The target is a pyridoxamine 5'-phosphate oxidase N-terminal domain-containing protein from Candidatus Wolfebacteria.

Target sequence: MNLTEKQKELLNRRKVVALATASKDADPQVTFVEINLVEDDDLVFTDNQMTTARNNILENGKVVLMAFEQDYGYCLKLFGTAQYHTGGERFEYVKHLADNEGFSPRAAVVITIEHVIEFS

Starting nanobody, numbered sequentially along the chain: QVQLVESGGGLVQAGGSLRLSCAASGSTFSSLDFGWYRQAPGKERELVAAIKRVQGITYYADSVKGRFTISRDNAKNTVYLQMNSLKPEDTAVYYCAAQESNKRYSYWGQGTQVTVSS

Computed backbone of the complex, before any changes:
Amino acid sequence: MNLTEKQKELLNRRKVVALATASKDADPQVTFVEINLVEDDDLVFTDNQMTTARNNILENGKVVLMAFEQDYGYCLKLFGTAQYHTGGERFEYVKHLADNEGFSPRAAVVITIEHVIEFS
Amino acid sequence: QVQLVESGGGLVQAGGSLRLSCAASGSTFSSLDFGWYRQAPGKERELVAAIKRVQGITYYADSVKGRFTISRDNAKNTVYLQMNSLKPEDTAVYYCAAQESNKRYSYWGQGTQVTVSS
Repeated sequence: MNLTEKQKELLNRRKVVALATASKDADPQVTFVEINLVEDDDLVFTDNQMTTARNNILENGKVVLMAFEQDYGYCLKLFGTAQYHTGGERFEYVKHLADNEGFSPRAAVVITIEHVIEFS
Repeated sequence: QVQLVESGGGLVQAGGSLRLSCAASGSTFSSLDFGWYRQAPGKERELVAAIKRVQGITYYADSVKGRFTISRDNAKNTVYLQMNSLKPEDTAVYYCAAQESNKRYSYWGQGTQVTVSS
């Protein structure tokens, strides 16, 4: 599913978003992540030190992201499937980001966007 | 512009502890990632510890893991380096550094001397 230009603009500006995951037993987890790349139909962020969210993603990959305007007048919920990349082009991309200098990225997390709910 | 001022350095005996502080001003503290670097005489500057603004994700050089702890206090606009079990090899000038998102470390303090005697 392709993001609109308005949606991509929000995500590129509001880089820190809430990431929701769940275990197979529906035990929920929410954390903050910083989006490193916004493309037409996917998003990329770095796993440096995730714990429960990493385990949930490896187990089932179902995720929701939430981003919003500073005044909350425009919000996005992004539903998708996460893939955990420990090698390849996406992993090489996050390894060489300036934001990751000094850190030891474990993976690139790639979210394929399947459904978007907008509020305005 | 961001200004960084380090404090808390000094002379300490081996096995002792020091807490370094880095006070930041001039920009929104919560939008910055921070690092502590050190430079001993005749050596290149090295990253000792770093802390991201998101989730408090931290990094430590192997030489200080388990002994040093970086932390940040957004209410006080201050970054700390707690240094325990100090060794003579930890003797150096310690620098606080900060970066904005998607940029390399662009802001530096003037440094604070740490001297560990045996």

All structures and effects on binding described here are computed predictions, untested by experiment.

## Trial 1: Positions 103 and 104

In the binder's CDR3 loop, K103 grazes target A98 and D99, while R104 forms a salt bridge with target E101. Is affinity likely to rise or fall with K to Y at position 103 and R to D at position 104?

It is predicted to fall, so the starting sequence remains the working design. The variant has no reliable pose to inspect. Aspartate may repel target E101, but either edit could be responsible.

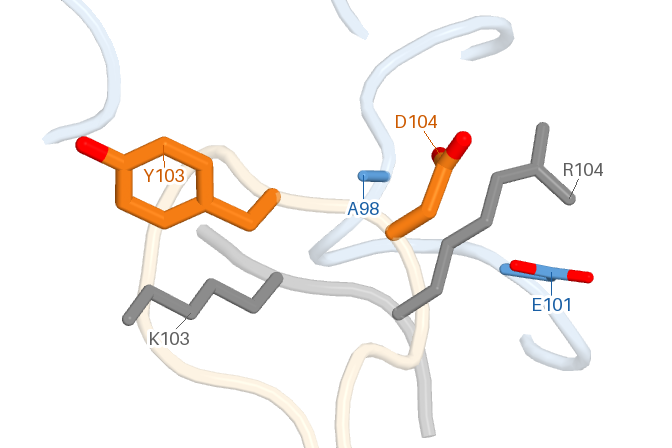
K to Y at position 103 and R to D at position 104, with old side chains gray, new ones orange, and target A98 and E101 blue. These views use one predicted model apiece and draw its polar contacts as dashes; the text goes by what most predictions agree on, which may be fewer bonds.

## Trial 2: Position 53

Binder R53, in CDR2, forms a salt bridge with target E34. Is R to L at position 53 likely to harm binding?

Yes, harm is predicted, and R53 stays. The model cannot place this variant with confidence. Leucine is uncharged, so losing the pairing with the target's glutamate is a plausible cause.

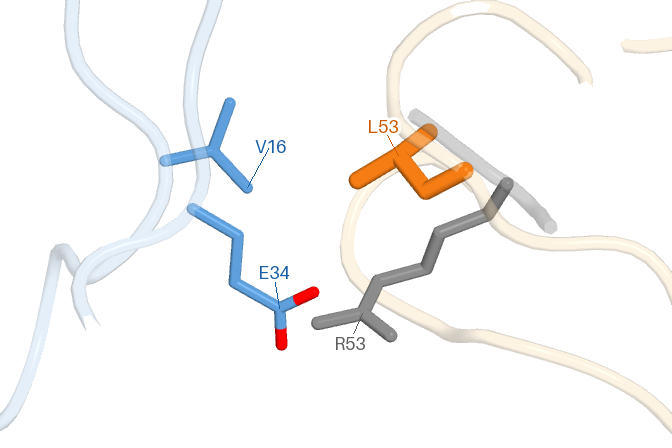
R to L at position 53, beside target V16 and E34.

## Trial 3: Positions 54 and 104

Binder V54 rests against target V16, F32 and V33, and binder R104 pairs with target E101. Are V to G at position 54 and R to F at position 104 bad news for binding?

Yes, predicted binding weakens, and both edits are dropped. No dependable pose emerges. Glycine gives up hydrophobic surface and phenylalanine gives up a charge, and either loss might matter.

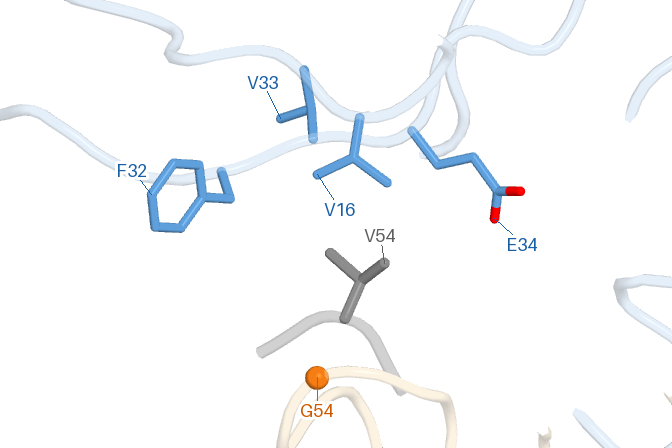
V to G at position 54, with the variant laid onto the earlier design's pose near target V16, F32, V33 and E34.

## Trial 4: Position 102

Binder N102, in CDR3, hydrogen-bonds through its backbone to target D99. What is the expected effect of N to L at position 102?

It is expected to diminish binding, so N102 stays. The variant's placement is uncertain, and a backbone bond alone does not explain the loss. Perhaps a bulky hydrophobic side chain suits this polar spot poorly.

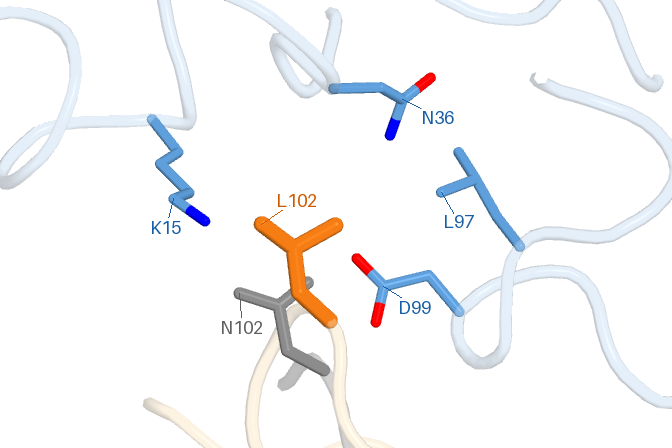
N to L at position 102, among target K15, N36, L97 and D99.

## Trial 5: Position 53

The working design still has the salt bridge from its R53 to target E34. Will the target be bound less tightly after R to N at position 53?

Yes, less tightly in the prediction, and the edit is discarded. There is no trustworthy pose. Since both asparagine and leucine fall short, this position probably needs arginine's charge or reach, beyond polarity alone.

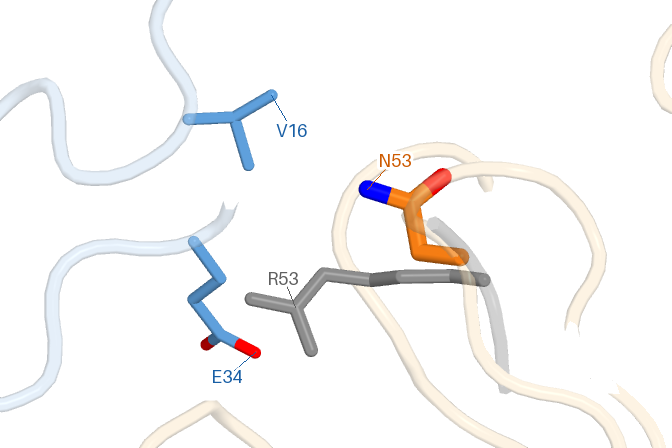
R to N at position 53, beside target V16 and E34.

## Trial 6: Position 50

Binder A50, in CDR2, lies against target F103. Is A to V at position 50 likely to gain or lose affinity?

It is predicted to lose affinity, so alanine stays. The model settles on no clear arrangement. Valine is a reasonable partner for an aromatic ring, but its branched side chain may need more room than is available.

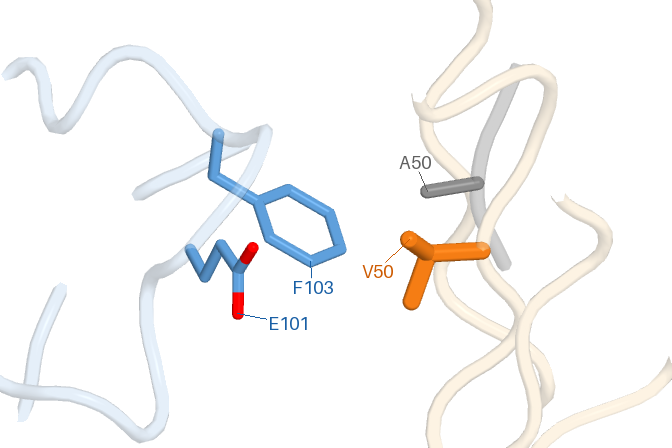
A to V at position 50, near target E101 and F103.

## Trial 7: Positions 55 and 99

Binder Q55, in CDR2, hydrogen-bonds to target T31 and the backbone of target F32, and also leans on F32. Binder Q99, in CDR3, only brushes target A98 and D99. Are Q to N at position 55 and Q to R at position 99 likely to be harmful?

No, they are predicted to help, and both enter the working design. In this model, binder N55 keeps only the bond to the F32 backbone. Binder R99 lies against target D99, forms a salt bridge with it and hydrogen-bonds to its backbone. That charge pairing could explain the gain, though neither edit is tested alone.

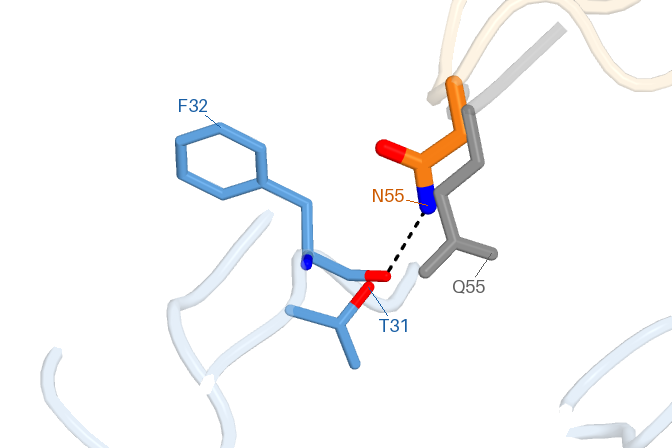
Q to N at position 55, beside target T31 and F32.

## Trial 8: Positions 101 and 105

In the working design's CDR3, S101 hydrogen-bonds to target K15 and E34, while Y105 just reaches target E101. Are S to Y at position 101 and Y to R at position 105 bad news for binding?

Yes, predicted binding is far weaker, and neither is kept. No reliable pose is found. A tyrosine ring may not fit where the small serine makes its bonds, although the new arginine could contribute too.

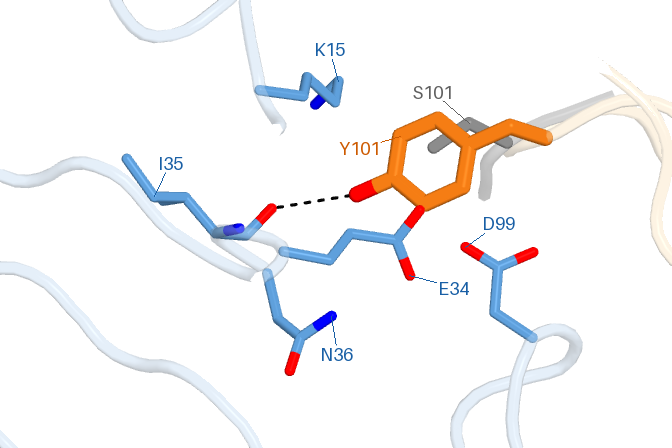
S to Y at position 101, among target K15, E34, I35, N36 and D99.

## Trial 9: Position 55

Binder N55 hydrogen-bonds to the backbone of target F32. What effect is expected from N to D at position 55?

Binding is expected to diminish sharply, so N55 stays. The variant cannot be placed with any certainty. Aspartate is about the size of asparagine, but its side chain cannot donate a hydrogen bond to a backbone carbonyl. That difference, or the cost of burying a charge, may explain the drop.

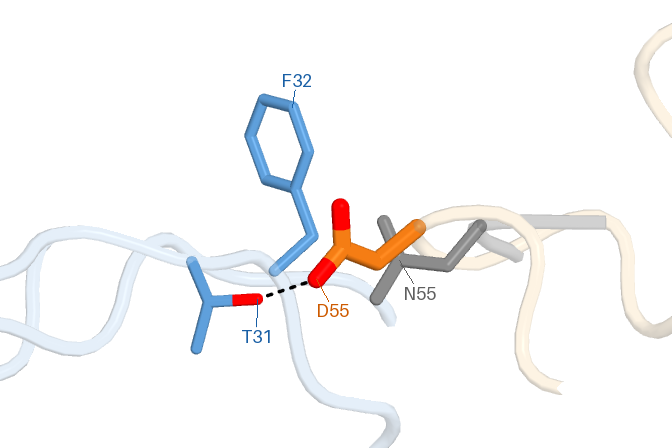
N to D at position 55, beside target T31 and F32.

## Trial 10: Positions 58, 99 and 101

Binder T58 bonds through its backbone to target Q49, binder R99 pairs with target D99, and binder S101 bonds to target K15 and E34. Will binding be less tight after T to V at position 58, R to N at position 99 and S to E at position 101?

Yes, it is modelled as less tight, and all three are dropped. Binder V58 only skims target Q49 and F103. Binder N99 hydrogen-bonds to target D99 without a salt bridge, and binder E101 hardly reaches target K15. The loss may be shared among these weakened contacts.

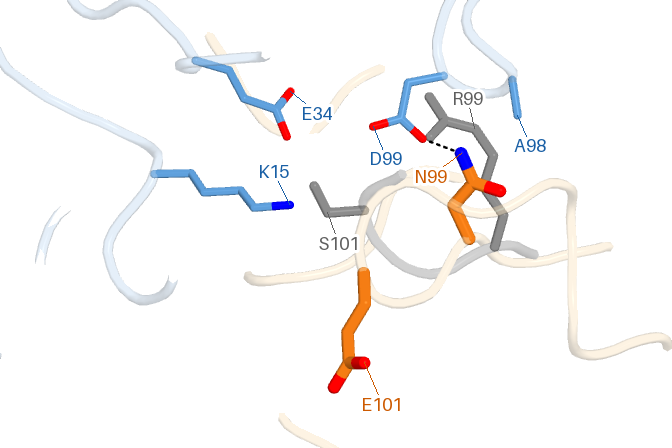
R to N at position 99 and S to E at position 101, with target K15, E34, A98 and D99.

## Trial 11: Position 102

Binder N102 still makes its backbone hydrogen bond to target D99. Is N to G at position 102 likely to raise or lower affinity?

It is predicted to raise affinity, and glycine joins the working design. The same backbone bond remains, so the contacts do not explain the gain. Glycine may let the loop bend with less strain or crowding, which would also fit the loss with leucine.

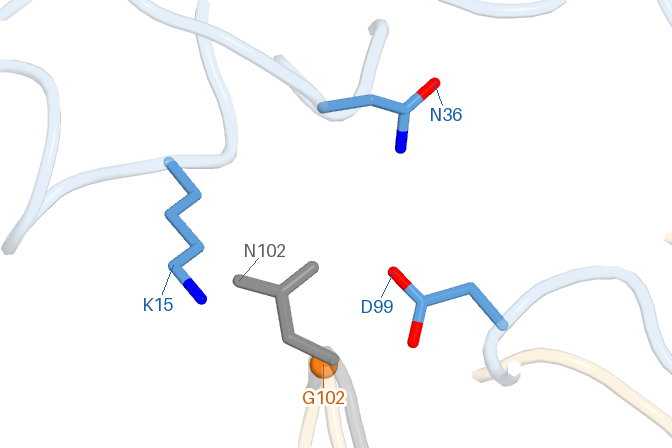
N to G at position 102, near target K15, N36 and D99.

## Trial 12: Positions 54, 57 and 102

Binder V54 sits against target V16 and F32, binder I57 sits against target Q49 and F103, and binder G102 bonds to target D99. Are V to N at position 54, I to L at position 57 and G to A at position 102 likely to hurt binding?

Yes, a large loss is predicted, and none is kept. Binder N54 has no lasting contact, L57 merely grazes target F32 and E34, and A102 keeps the backbone bond.

The whole binder shifts. Its L47 meets target G102 and F103, and its K52 trades a hydrogen bond with target N100 for a salt bridge with target E34. Its N55 and T58 lose their bonds to target F32 and Q49, respectively. Disturbed hydrophobic packing may have unseated CDR2, but no edit is isolated.

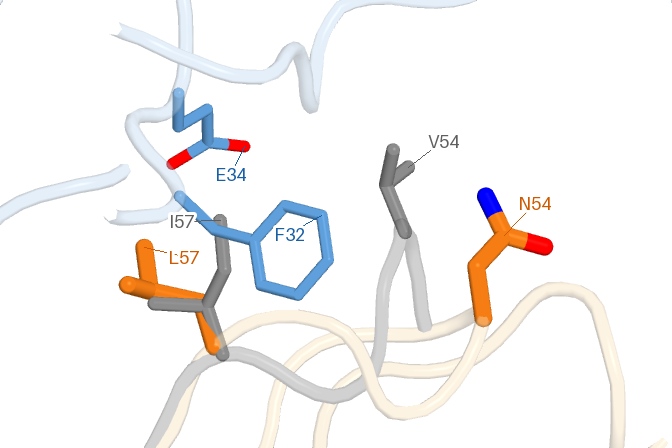
I to L at position 57 and V to N at position 54, with the old binder laid onto the new pose near target F32 and E34.

## Trial 13: Positions 53, 59 and 101

Target E34 has a salt bridge with binder R53 and a hydrogen bond with binder S101. Binder Y59 lies on target G102 and F103. Are R to K at position 53, Y to W at position 59 and S to D at position 101 bad news for binding?

Yes, computed binding weakens, and the working design stands. Binder K53 keeps the salt bridge, and W59 keeps the packing while adding a hydrogen bond to the backbone of target G102. Binder Y105 also settles against target E101. However, binder D101 puts a negative charge near target E34, and that repulsion may outweigh the added contacts.

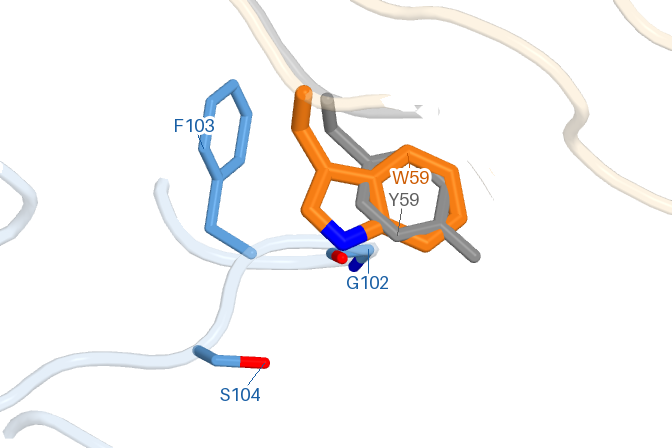
Y to W at position 59, beside target G102, F103 and S104.

## Trial 14: Position 58

Binder T58, in CDR2, hydrogen-bonds to target Q49 through its backbone. What is the expected effect of T to D at position 58?

Binding is expected to stay about the same, and the edit is not carried forward. Aspartate keeps the backbone bond and adds a hydrogen bond to target Q49. The new bond may do little more than replace bonds to water.

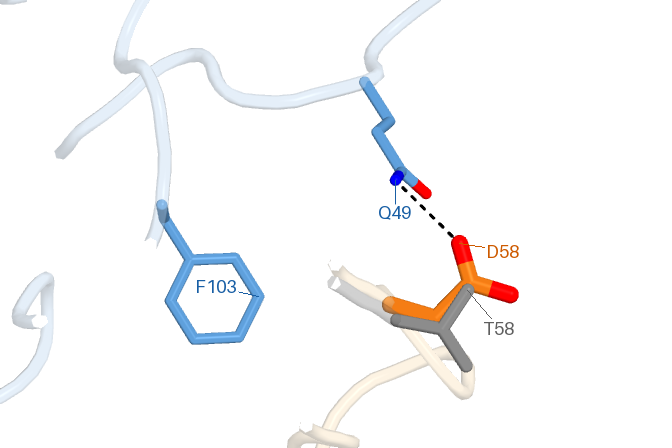
T to D at position 58, near target Q49 and F103.

## Trial 15: Positions 55, 104 and 106

In the working design, N55 now bonds to target T31 as well as the F32 backbone. Binder R104 only brushes target A98 and E101, and binder S106 has no consistent contact. Will the target be held less tightly after N to G at position 55, R to D at position 104 and S to D at position 106?

Yes, far less tightly by prediction, so all are discarded. Binder G55 and D106 make no stable contact, and D104 sits near the like charge of target E101. The lost bonds and repulsion probably outweigh a new hydrogen bond from binder R99 to the backbone of target A98.

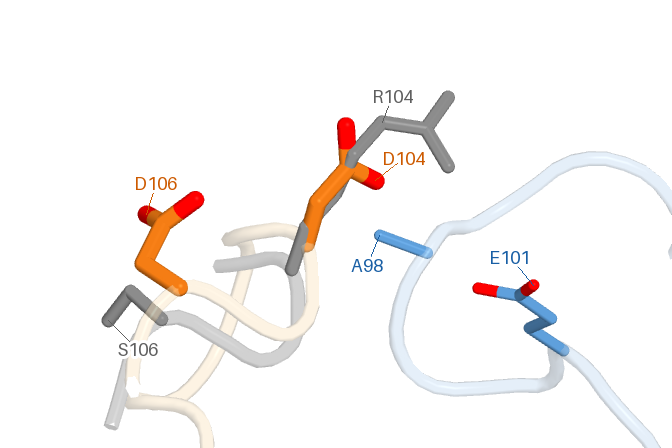
R to D at position 104 and S to D at position 106, with target A98 and E101.

## Trial 16: Positions 52 and 99

Binder K52, in CDR2, bonds to target N100 and the backbone of target D99, and rests on target F103. Binder R99 engages target D99 through a salt bridge, a hydrogen bond and packing. Is affinity likely to rise or fall with K to R at position 52 and R to N at position 99?

It is predicted to fall steeply, and both edits are dropped. Binder R52 preserves lysine's contacts and also presses on target D99, while binder N99 has no persistent contact. Losing R99 seems the likelier cause, consistent with trial 10, though a cost from the larger residue at 52 remains possible.

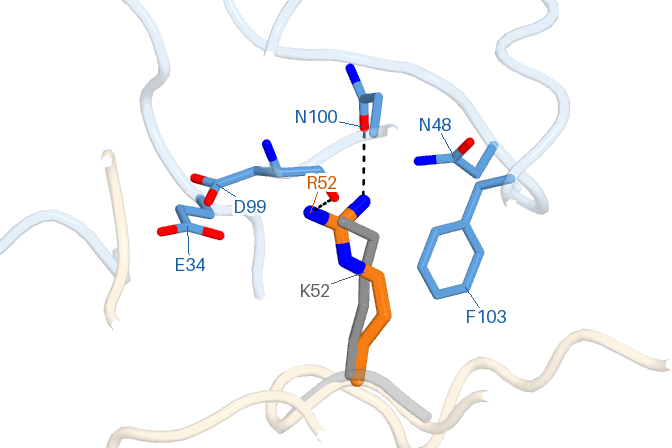
K to R at position 52, among target E34, N48, D99, N100 and F103.

## Trial 17: Positions 58, 59 and 103

Binder T58 bonds through its backbone to target Q49, binder Y59 lies on target G102 and F103, and binder K103 grazes target A98 and D99. Are T to D at position 58, Y to G at position 59 and K to E at position 103 likely to harm binding?

No, a benefit is predicted, and all three enter the working design. Binder D58 adds a hydrogen bond to target Q49, G59 gives up most of tyrosine's packing, and E103 remains peripheral. Elsewhere, binder Y60 gains a backbone-to-backbone hydrogen bond with target G102, binder L47 meets target E101, and binder I57 meets target N48.

Removing the ring may let the backbone approach more closely. The edit at 58 is neutral alone, which suggests that the gain needs at least one of the others.

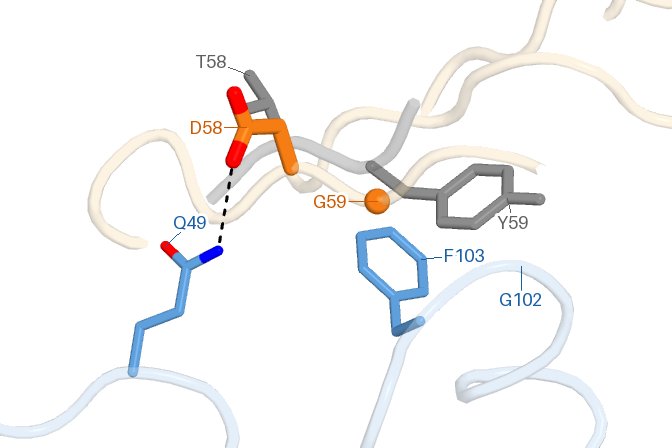
T to D at position 58 and Y to G at position 59, with target Q49, G102 and F103.

## What the predictions favor

The design from trial 17 is the best overall, with a confidently modelled interface and far better predicted binding than the start. It carries the edits from trials 7, 11 and 17.

Final sequence: QVQLVESGGGLVQAGGSLRLSCAASGSTFSSLDFGWYRQAPGKERELVAAIKRVNGIDGYADSVKGRFTISRDNAKNTVYLQMNSLKPEDTAVYYCAARESGERYSYWGQGTQVTVSS

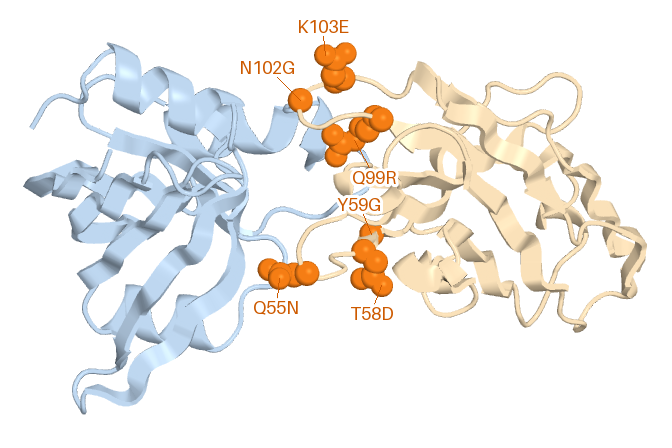
The whole final complex, with the target pale blue, the binder pale orange and side chains that differ from the start as orange spheres.

The predictions favor long, positive side chains facing the target's acids: binder R53 at target E34, and binder R99 at target D99. Binder K52 supports them by bonding to target D99 and N100.

In CDR2, they favor compact hydrophobic packing, with binder A50 and I57 on target F103 and binder V54 on target V16 and F32. Position 55 suits a neutral amide that can bond to the target's strand. Glycine at 59, together with D58 and E103, accompanies a backbone bond from binder Y60 to the target. In CDR3, small residues fare best at 101 and 102: serine to bond with target K15 and E34, and glycine beside target D99.

The predictions argue against leucine or asparagine at binder position 53, aspartate at 55, and extra bulk at 50 or 102. Combined edits also warn, less directly, against giving up binder V54 or R99, placing a ring at 101, or putting acids at 101 or 104, near the target's glutamates.